Researcher: A glutamate on one of the target's helices sits between arginines from the starting binder. The target is a putative quinol monooxygenase from Fundidesulfovibrio.

Target sequence: MPQVTVVATLVAKKGCDQELEKLLRGLVGHSRKDEGCVQYDLHRGIEEPRAYVFYEIWESMELLQKHSKTPHLEALQRDGAALIESRDIKVLEKIA

Starting minibinder: MFERFLALLREVLREHGVSDEEVDRIDRIARGAYELARRREGELSLEEIRDLMLNVVSGYMFMALPSPEIIRRIVDEAERRLQ

The two are predicted to dock like this:
Amino acid sequence: MPQVTVVATLVAKKGCDQELEKLLRGLVGHSRKDEGCVQYDLHRGIEEPRAYVFYEIWESMELLQKHSKTPHLEALQRDGAALIESRDIKVLEKIA
Amino acid sequence: MFERFLALLREVLREHGVSDEEVDRIDRIARGAYELARRREGELSLEEIRDLMLNVVSGYMFMALPSPEIIRRIVDEAERRLQ
């Protein structure tokens, strides 16, 4: 099964970036232990420091879907929902 | 207003083929998010509830539904039925 790349951008509401960052940092360790996780890195925007980007690589779409339903992802959706101004998630195939 | 919105969101999700199990998970997550938001900011406007619902569904269902546009349409349709 082909690997998939995920680029997930989350922009914190004004005044919520430190709280959101704490939640996102806490997610990294758990996600890296999920089956099929090849890479799971958190970035903060240099020009827009309220923007956070996950760069992820998963062994398959199925394992990515499994990750999306873990208790730590459910907790992020619960705890982060009011802190997030916008999000964008891209699921990609590496072609070069 | 939250309870009615959530009930309508459940209906629209099911119409799009989302399983009862997944609808129940979204319900649980949305309720937790709503309770936390209320503690943080007090009463939420319809717009804030809509945004909360969108964030919950987008974060949980991004792989189960074909596109971000369909997720937005589901939340928008639930909101339309509310009004």
């Amino acid at each position: 099964m082909p690997q998939v790349t995920v680029v997930a951008t989350l922009v914190a509401k004004k005044g919520c970036d430190q709280e959101l960052e704490k939640l996102l940092r806490g997610l990294v360790g758990h996600s890296r232990k999920d089956e099929g996780c090849v890479q799971y890195d958190l970035h903060r925007g240099i020009e827009e420091p309220r923007a956070y980007v996950f760069y992820e690589i998963w062994e398959s779409m199925e394992l990515l879907q499994k990750h999306s339903k873990t208790p730590h992802l459910e907790a992020l959706q619960r705890d982060g929902a009011a802190l997030i101004e916008s999000r964008d998630i891209k699921v990609l195939e590496k072609i070069a | 207003m939250f309870e009615r919105f959530l009930a309508l969101l459940r209906e629209v999700l099911r119409e799009h083929g989302v399983s009862d199990e997944e609808v129940d998970r979204i319900d649980r997550i949305a309720r937790g998010a709503y309770e936390l938001a209320r503690r943080r900011e007090g009463e939420l406007s319809l717009e804030e509830i809509r945004d909360l619902m969108l964030n919950v569904v987008s974060g949980y269902m991004f792989m189960a539904l074909p596109s971000p546009e369909i997720i937005r349409r589901i939340v928008d349709e639930a909101e339309r039925r509310l009004q």

What does the first candidate, with F62Y and A64S in binder helix 3, do?

Modeller: It comes out ahead in the prediction, so both mutations stay. All structures and outcomes here are calculated, not measured. Y62 still lies against the target's S68 and I89 but leaves V91, while S64 has no lasting contact. Binder N55 gains a backbone hydrogen bond to target R87, which may help.

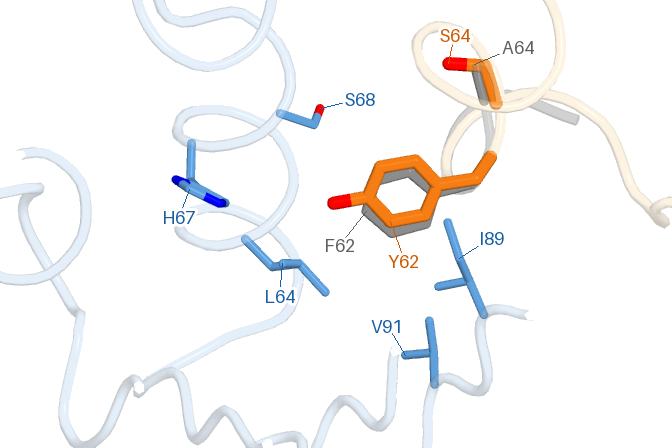
F62Y and A64S near target S68, I89 and V91, with old side chains gray, new ones orange and target residues blue. Throughout, dashed lines are the polar contacts of just the one model drawn; the discussion ignores those that don't recur across predictions.

Researcher: Next, L44V in a loop and M63V in helix 3?

Modeller: A predicted gain, and both carry forward. Valine keeps methionine's contacts with target M61, L64 and Q65, and binder Y62 now reaches L64. A compact hydrophobic group seems sufficient, though V44, away from the interface, could also contribute.

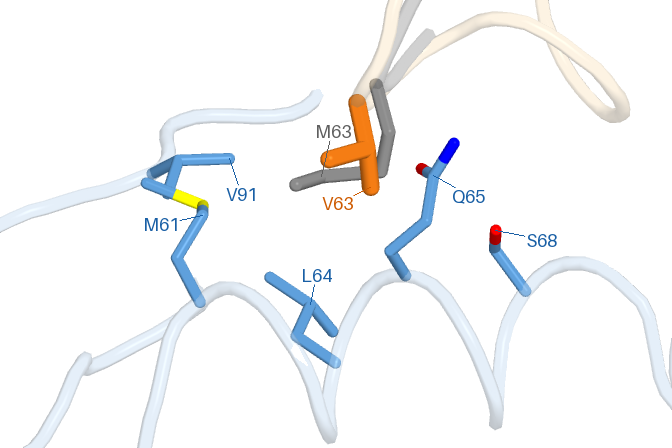
M63V beside target M61, L64 and Q65.

Researcher: What about I29M in helix 2, with V57S?

Modeller: That ranks far lower. M29 touches the same target residues, E74, Q77 and R78, but the binder shifts, and its A33 and L36 leave R78. Position 57 makes no steady target contact, so serine might disturb the binder's own packing.

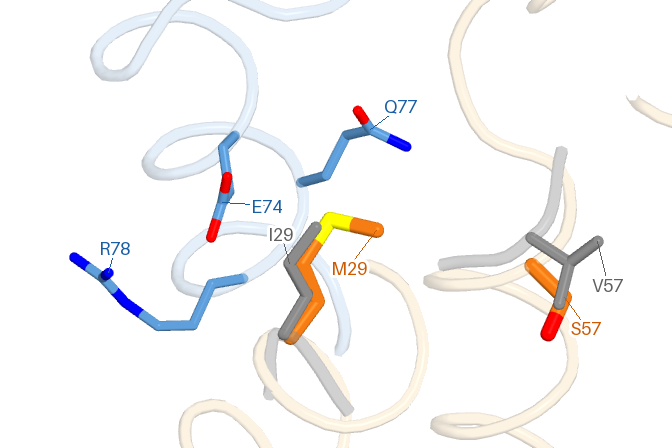
I29M and V57S, with target E74, Q77 and R78.

Researcher: And glutamines in helices 2 and 3, L36Q and Y60Q?

Modeller: They are predicted to weaken binding greatly. Q36 hydrogen-bonds to target D79 but loses R78. Q60 only grazes the target, where tyrosine rested against K69. The new bond apparently cannot replace the lost packing.

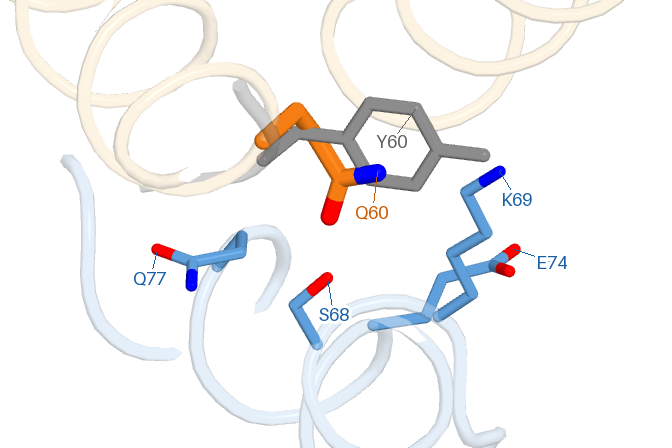
Y60Q near target S68, K69, E74 and Q77.

Researcher: How do I29E and Y62H fare?

Modeller: Far behind in the prediction. E29 puts negative charge beside target E74, a likely repulsion. H62 hydrogen-bonds to the backbone of target I89 but gives up L64 and S68.

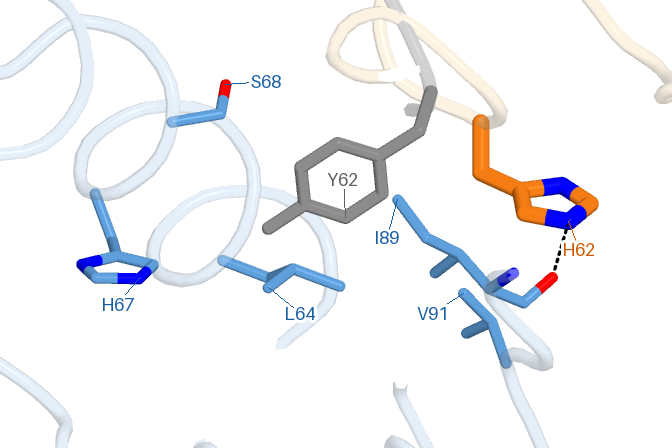
Y62H among target L64, S68, I89 and V91.

Researcher: Suppose we combine E22D, L36W, R40E and V56A.

Modeller: The candidate scores far below the best design so far. D22 keeps the salt bridge to target K69, but reversing the charge at 40 removes the one to E19. Bulky W36 trades target R78 and D79 for A82, A56 makes no lasting contact, and binder R25 loses its bridge to E74.

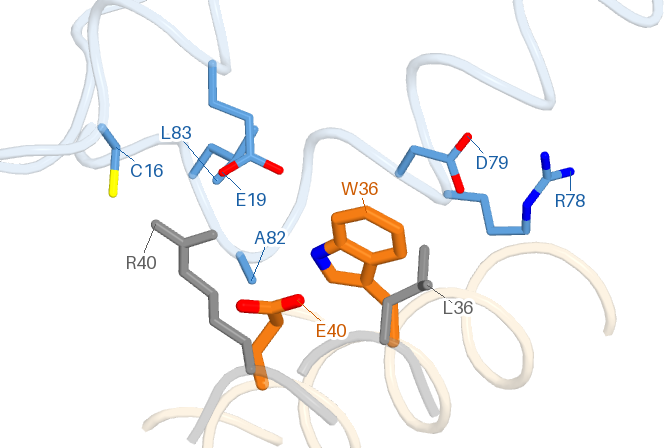
L36W and R40E near target E19, R78, D79 and A82.

Researcher: G32E and R40I, both in helix 2?

Modeller: A large predicted loss. E32 settles against target R78, while binder L36 loses it. Uncharged I40 cannot pair with target E19, which plausibly costs more than the new contact returns.

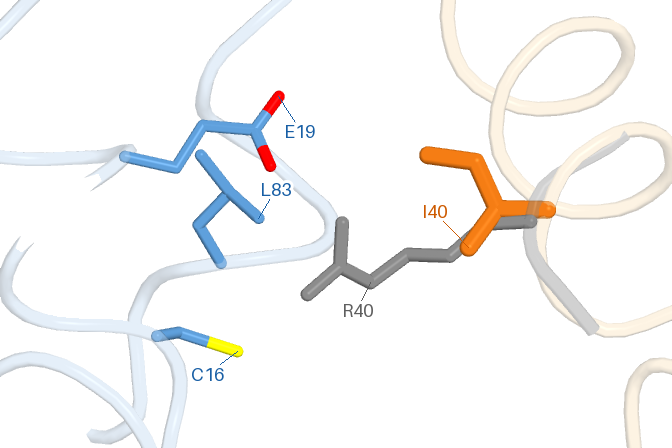
R40I near target C16, E19 and L83.

Researcher: What happens with E22D, R28E and I29M, plus L82A in helix 4?

Modeller: This ranks higher, and all four are kept. D22 holds target K69, M29 lies against E74 and Q77, and binder Y62 regains V91. Yet E28 gives up arginine's bridge to target E74, contact with R78 thins, and the binder's A82 is off the interface. The contacts don't readily explain the gain.

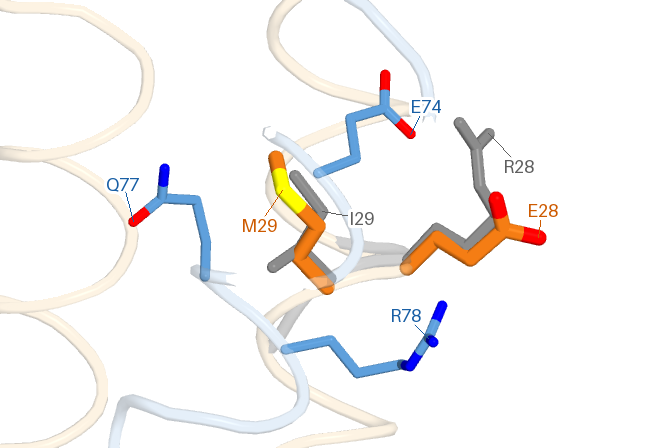
I29M and R28E by target E74, Q77 and R78.

Researcher: From there, A33E, N55I, G59Q and S64P?

Modeller: They rank far lower, and no reliable binding arrangement emerges. Beforehand, binder A33 touched target R78, N55 hydrogen-bonded to the backbone of A81 and I84, G59's backbone bonded to Q77, and S64 had come to bond with Q65. Isoleucine lacks asparagine's amide, larger residues may crowd 33 and 59, and proline can disrupt a helix.

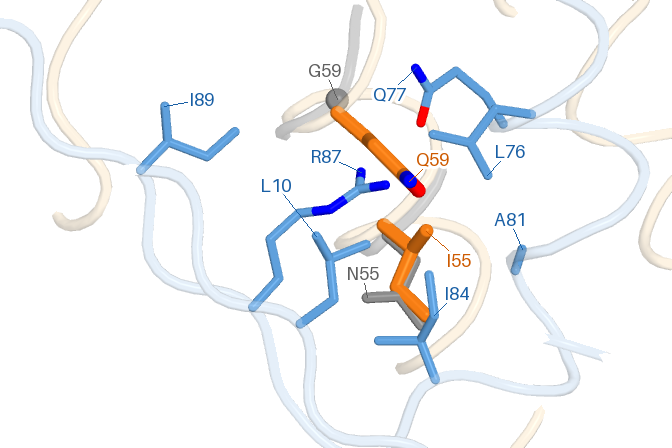
N55I and G59Q laid onto the earlier design's pose, near target Q77, A81, I84 and R87.

Researcher: R40H together with Y60I?

Modeller: The pair comes out far behind in the prediction. Histidine, shorter and mostly neutral, loses target E19. I60 just brushes Q77, whereas the ring covered K69 and E74. Binder D22 and G59 also lose their bonds to the target.

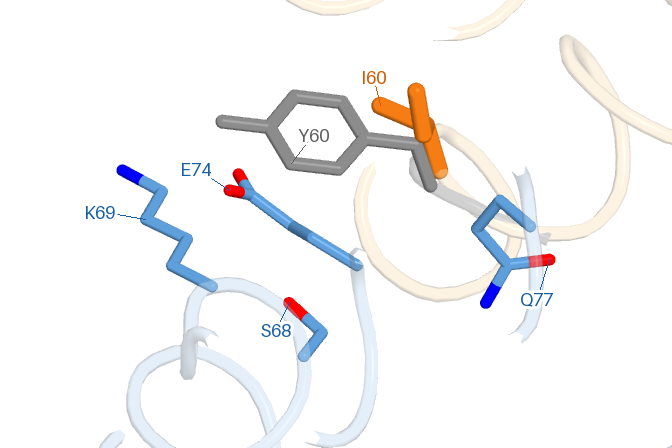
Y60I near target K69, E74 and Q77.

Researcher: How about R25F and R40D in helix 2?

Modeller: Predicted binding weakens sharply. The arginines paired with target E74 and E19, and both bridges vanish. Phenylalanine has no charge to offer, and aspartate has the same charge as E19.

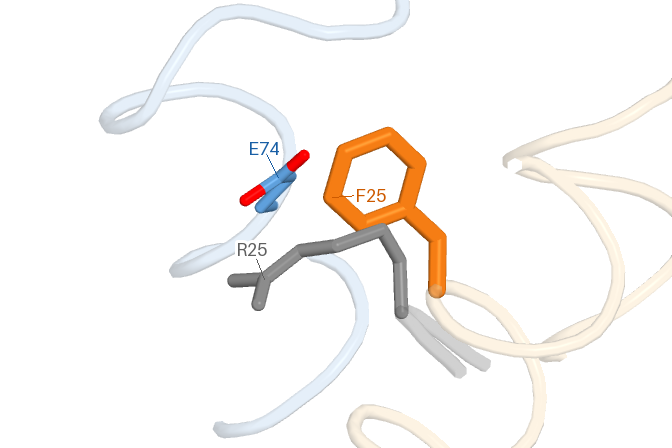
R25F beside target E74.

Researcher: And D22N, R25A, A37I and Y62F?

Modeller: That candidate scores far below the best design so far. N22 retains only a hydrogen bond to target K69, and A25 cannot bridge to E74. I37 meets target A82, but binder L52 loses A81 and A82. F62 preserves tyrosine's contacts, so the cause may lie elsewhere.

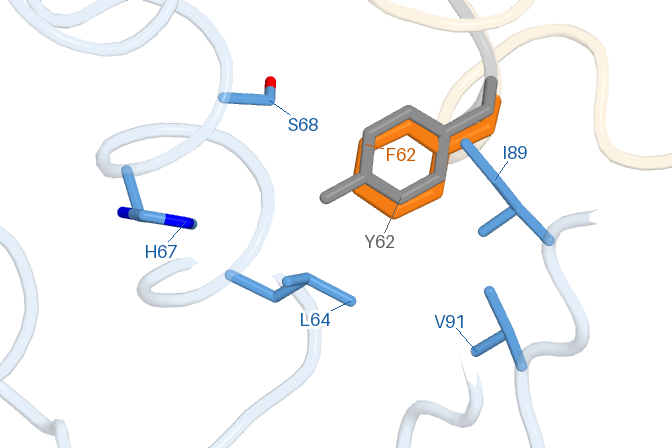
Y62F among target L64, S68, I89 and V91.

Researcher: What do D22W and M29K do?

Modeller: They bring a large predicted loss. K29 forms a salt bridge with target E74, while W22 merely leans on K69, which pairs with binder E21 instead. Binder Y60 loses K69, and V63 loses target M61 and L64, so the new bridges may not offset the lost packing.

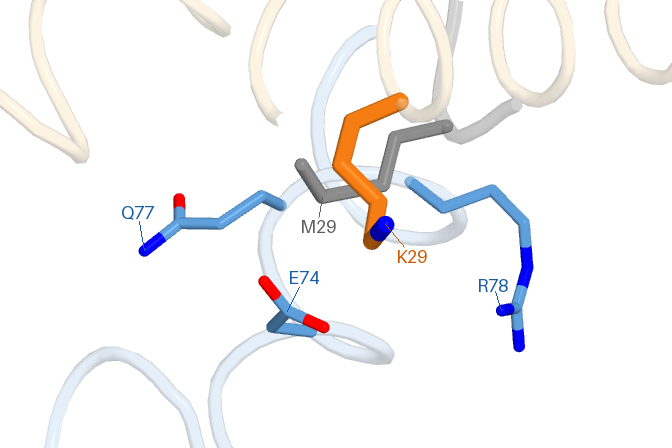
M29K by target E74, Q77 and R78.

Researcher: Take M29I, Y62F, V63E and A82L.

Modeller: Together they rank far lower. I29 recovers target R78, and binder position 82 still makes no contact. E63 hydrogen-bonds to target Q65 and S68 but leaves M61, and F62 leaves L64 and S68. A charge may be ill suited to this largely hydrophobic patch.

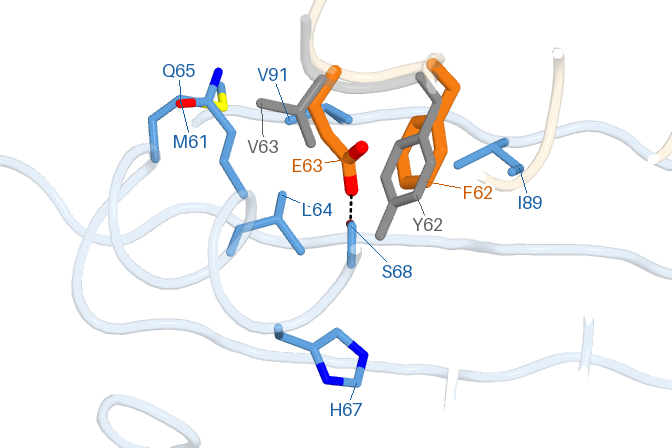
Y62F and V63E near target M61, L64, Q65, S68 and I89.

Researcher: R25E with N55M?

Modeller: This comes out behind in the prediction. E25 replaces attraction to target E74 with likely repulsion. M55 still touches A81 and I84, adds S86 and keeps the backbone bond to R87, but cannot make asparagine's side-chain hydrogen bonds.

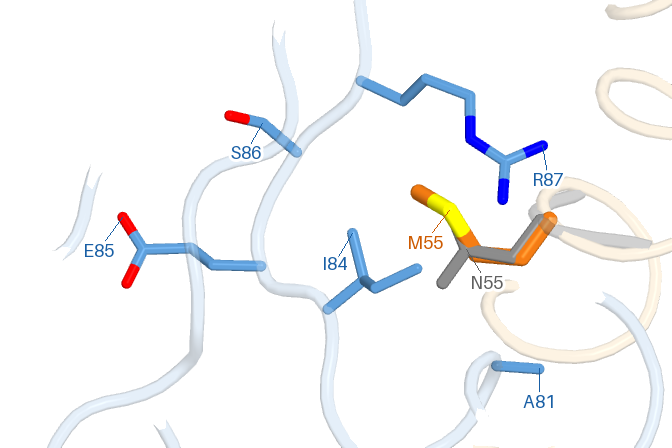
N55M beside target A81, I84, S86 and R87.

Researcher: L52E and Y60F, both in helix 3?

Modeller: A large predicted loss, with no dependable placement on the target. L52 had covered target A81 and A82, small nonpolar residues that offer glutamate no charged partner. F60 drops only the hydroxyl from the ring that met K69 and E74, but its effect cannot be separated.

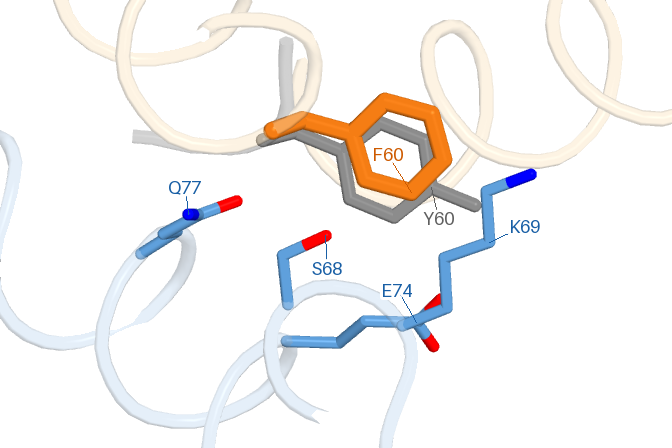
Y60F near target S68, K69, E74 and Q77.

Researcher: And M29E with Y62F?

Modeller: They are predicted to weaken binding substantially. E29 again brings like charge close to target E74. F62 gains a backbone bond to Q65 but loses L64 and S68, and binder G59 and Y60 lose Q77 and K69, respectively.

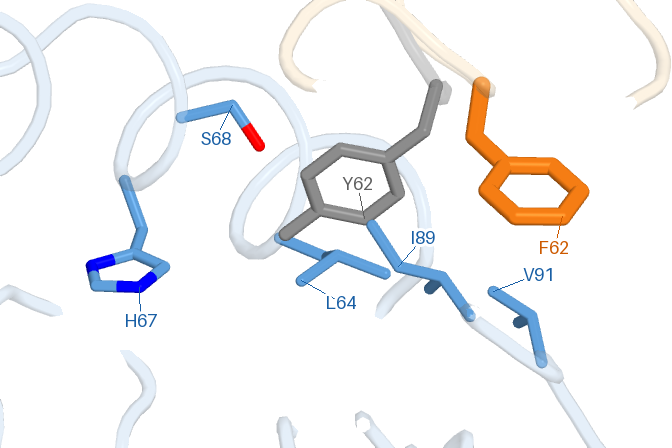
Y62F with target L64, S68, I89 and V91.

Researcher: Which design is best overall?

Modeller: The one carrying E22D, R28E, I29M, L44V, F62Y, M63V, A64S and L82A. It ranks far higher than the start, with a confidently predicted interface.

Final sequence: MFERFLALLREVLREHGVSDEDVDRIDEMARGAYELARRREGEVSLEEIRDLMLNVVSGYMYVSLPSPEIIRRIVDEAERRAQ

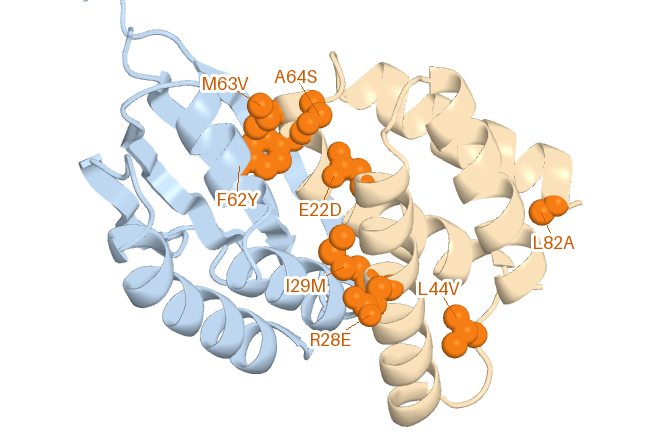
The final complex, target pale blue and binder pale orange, with side chains changed from the start as orange spheres.

Researcher: So what does this target want from a binder?

Modeller: Mutations came in groups, so individual preferences are inferences. In helix 2, the predictions favor an acid at 22 for target K69, and arginines at 25 and 40 for E74 and E19; the arginine at 28 appears dispensable. Methionine or isoleucine at 29, alanine at 33 and leucine at 36 cover the target's E74 to D79 stretch.

In helix 3, they favor leucine at 52 against target A81 and A82, asparagine at 55 for backbone hydrogen bonds, and glycine at 59 beside Q77. Tyrosines fit at 60, over K69 and E74, and at 62, over L64, S68, I89 and V91. Valine at 63 meets target M61 and L64, and serine at 64 bonds to Q65.

They disfavor acids at 25 or 29 near target E74, replacing R40, removing the ring at 60, and charges at hydrophobic positions 52 and 63.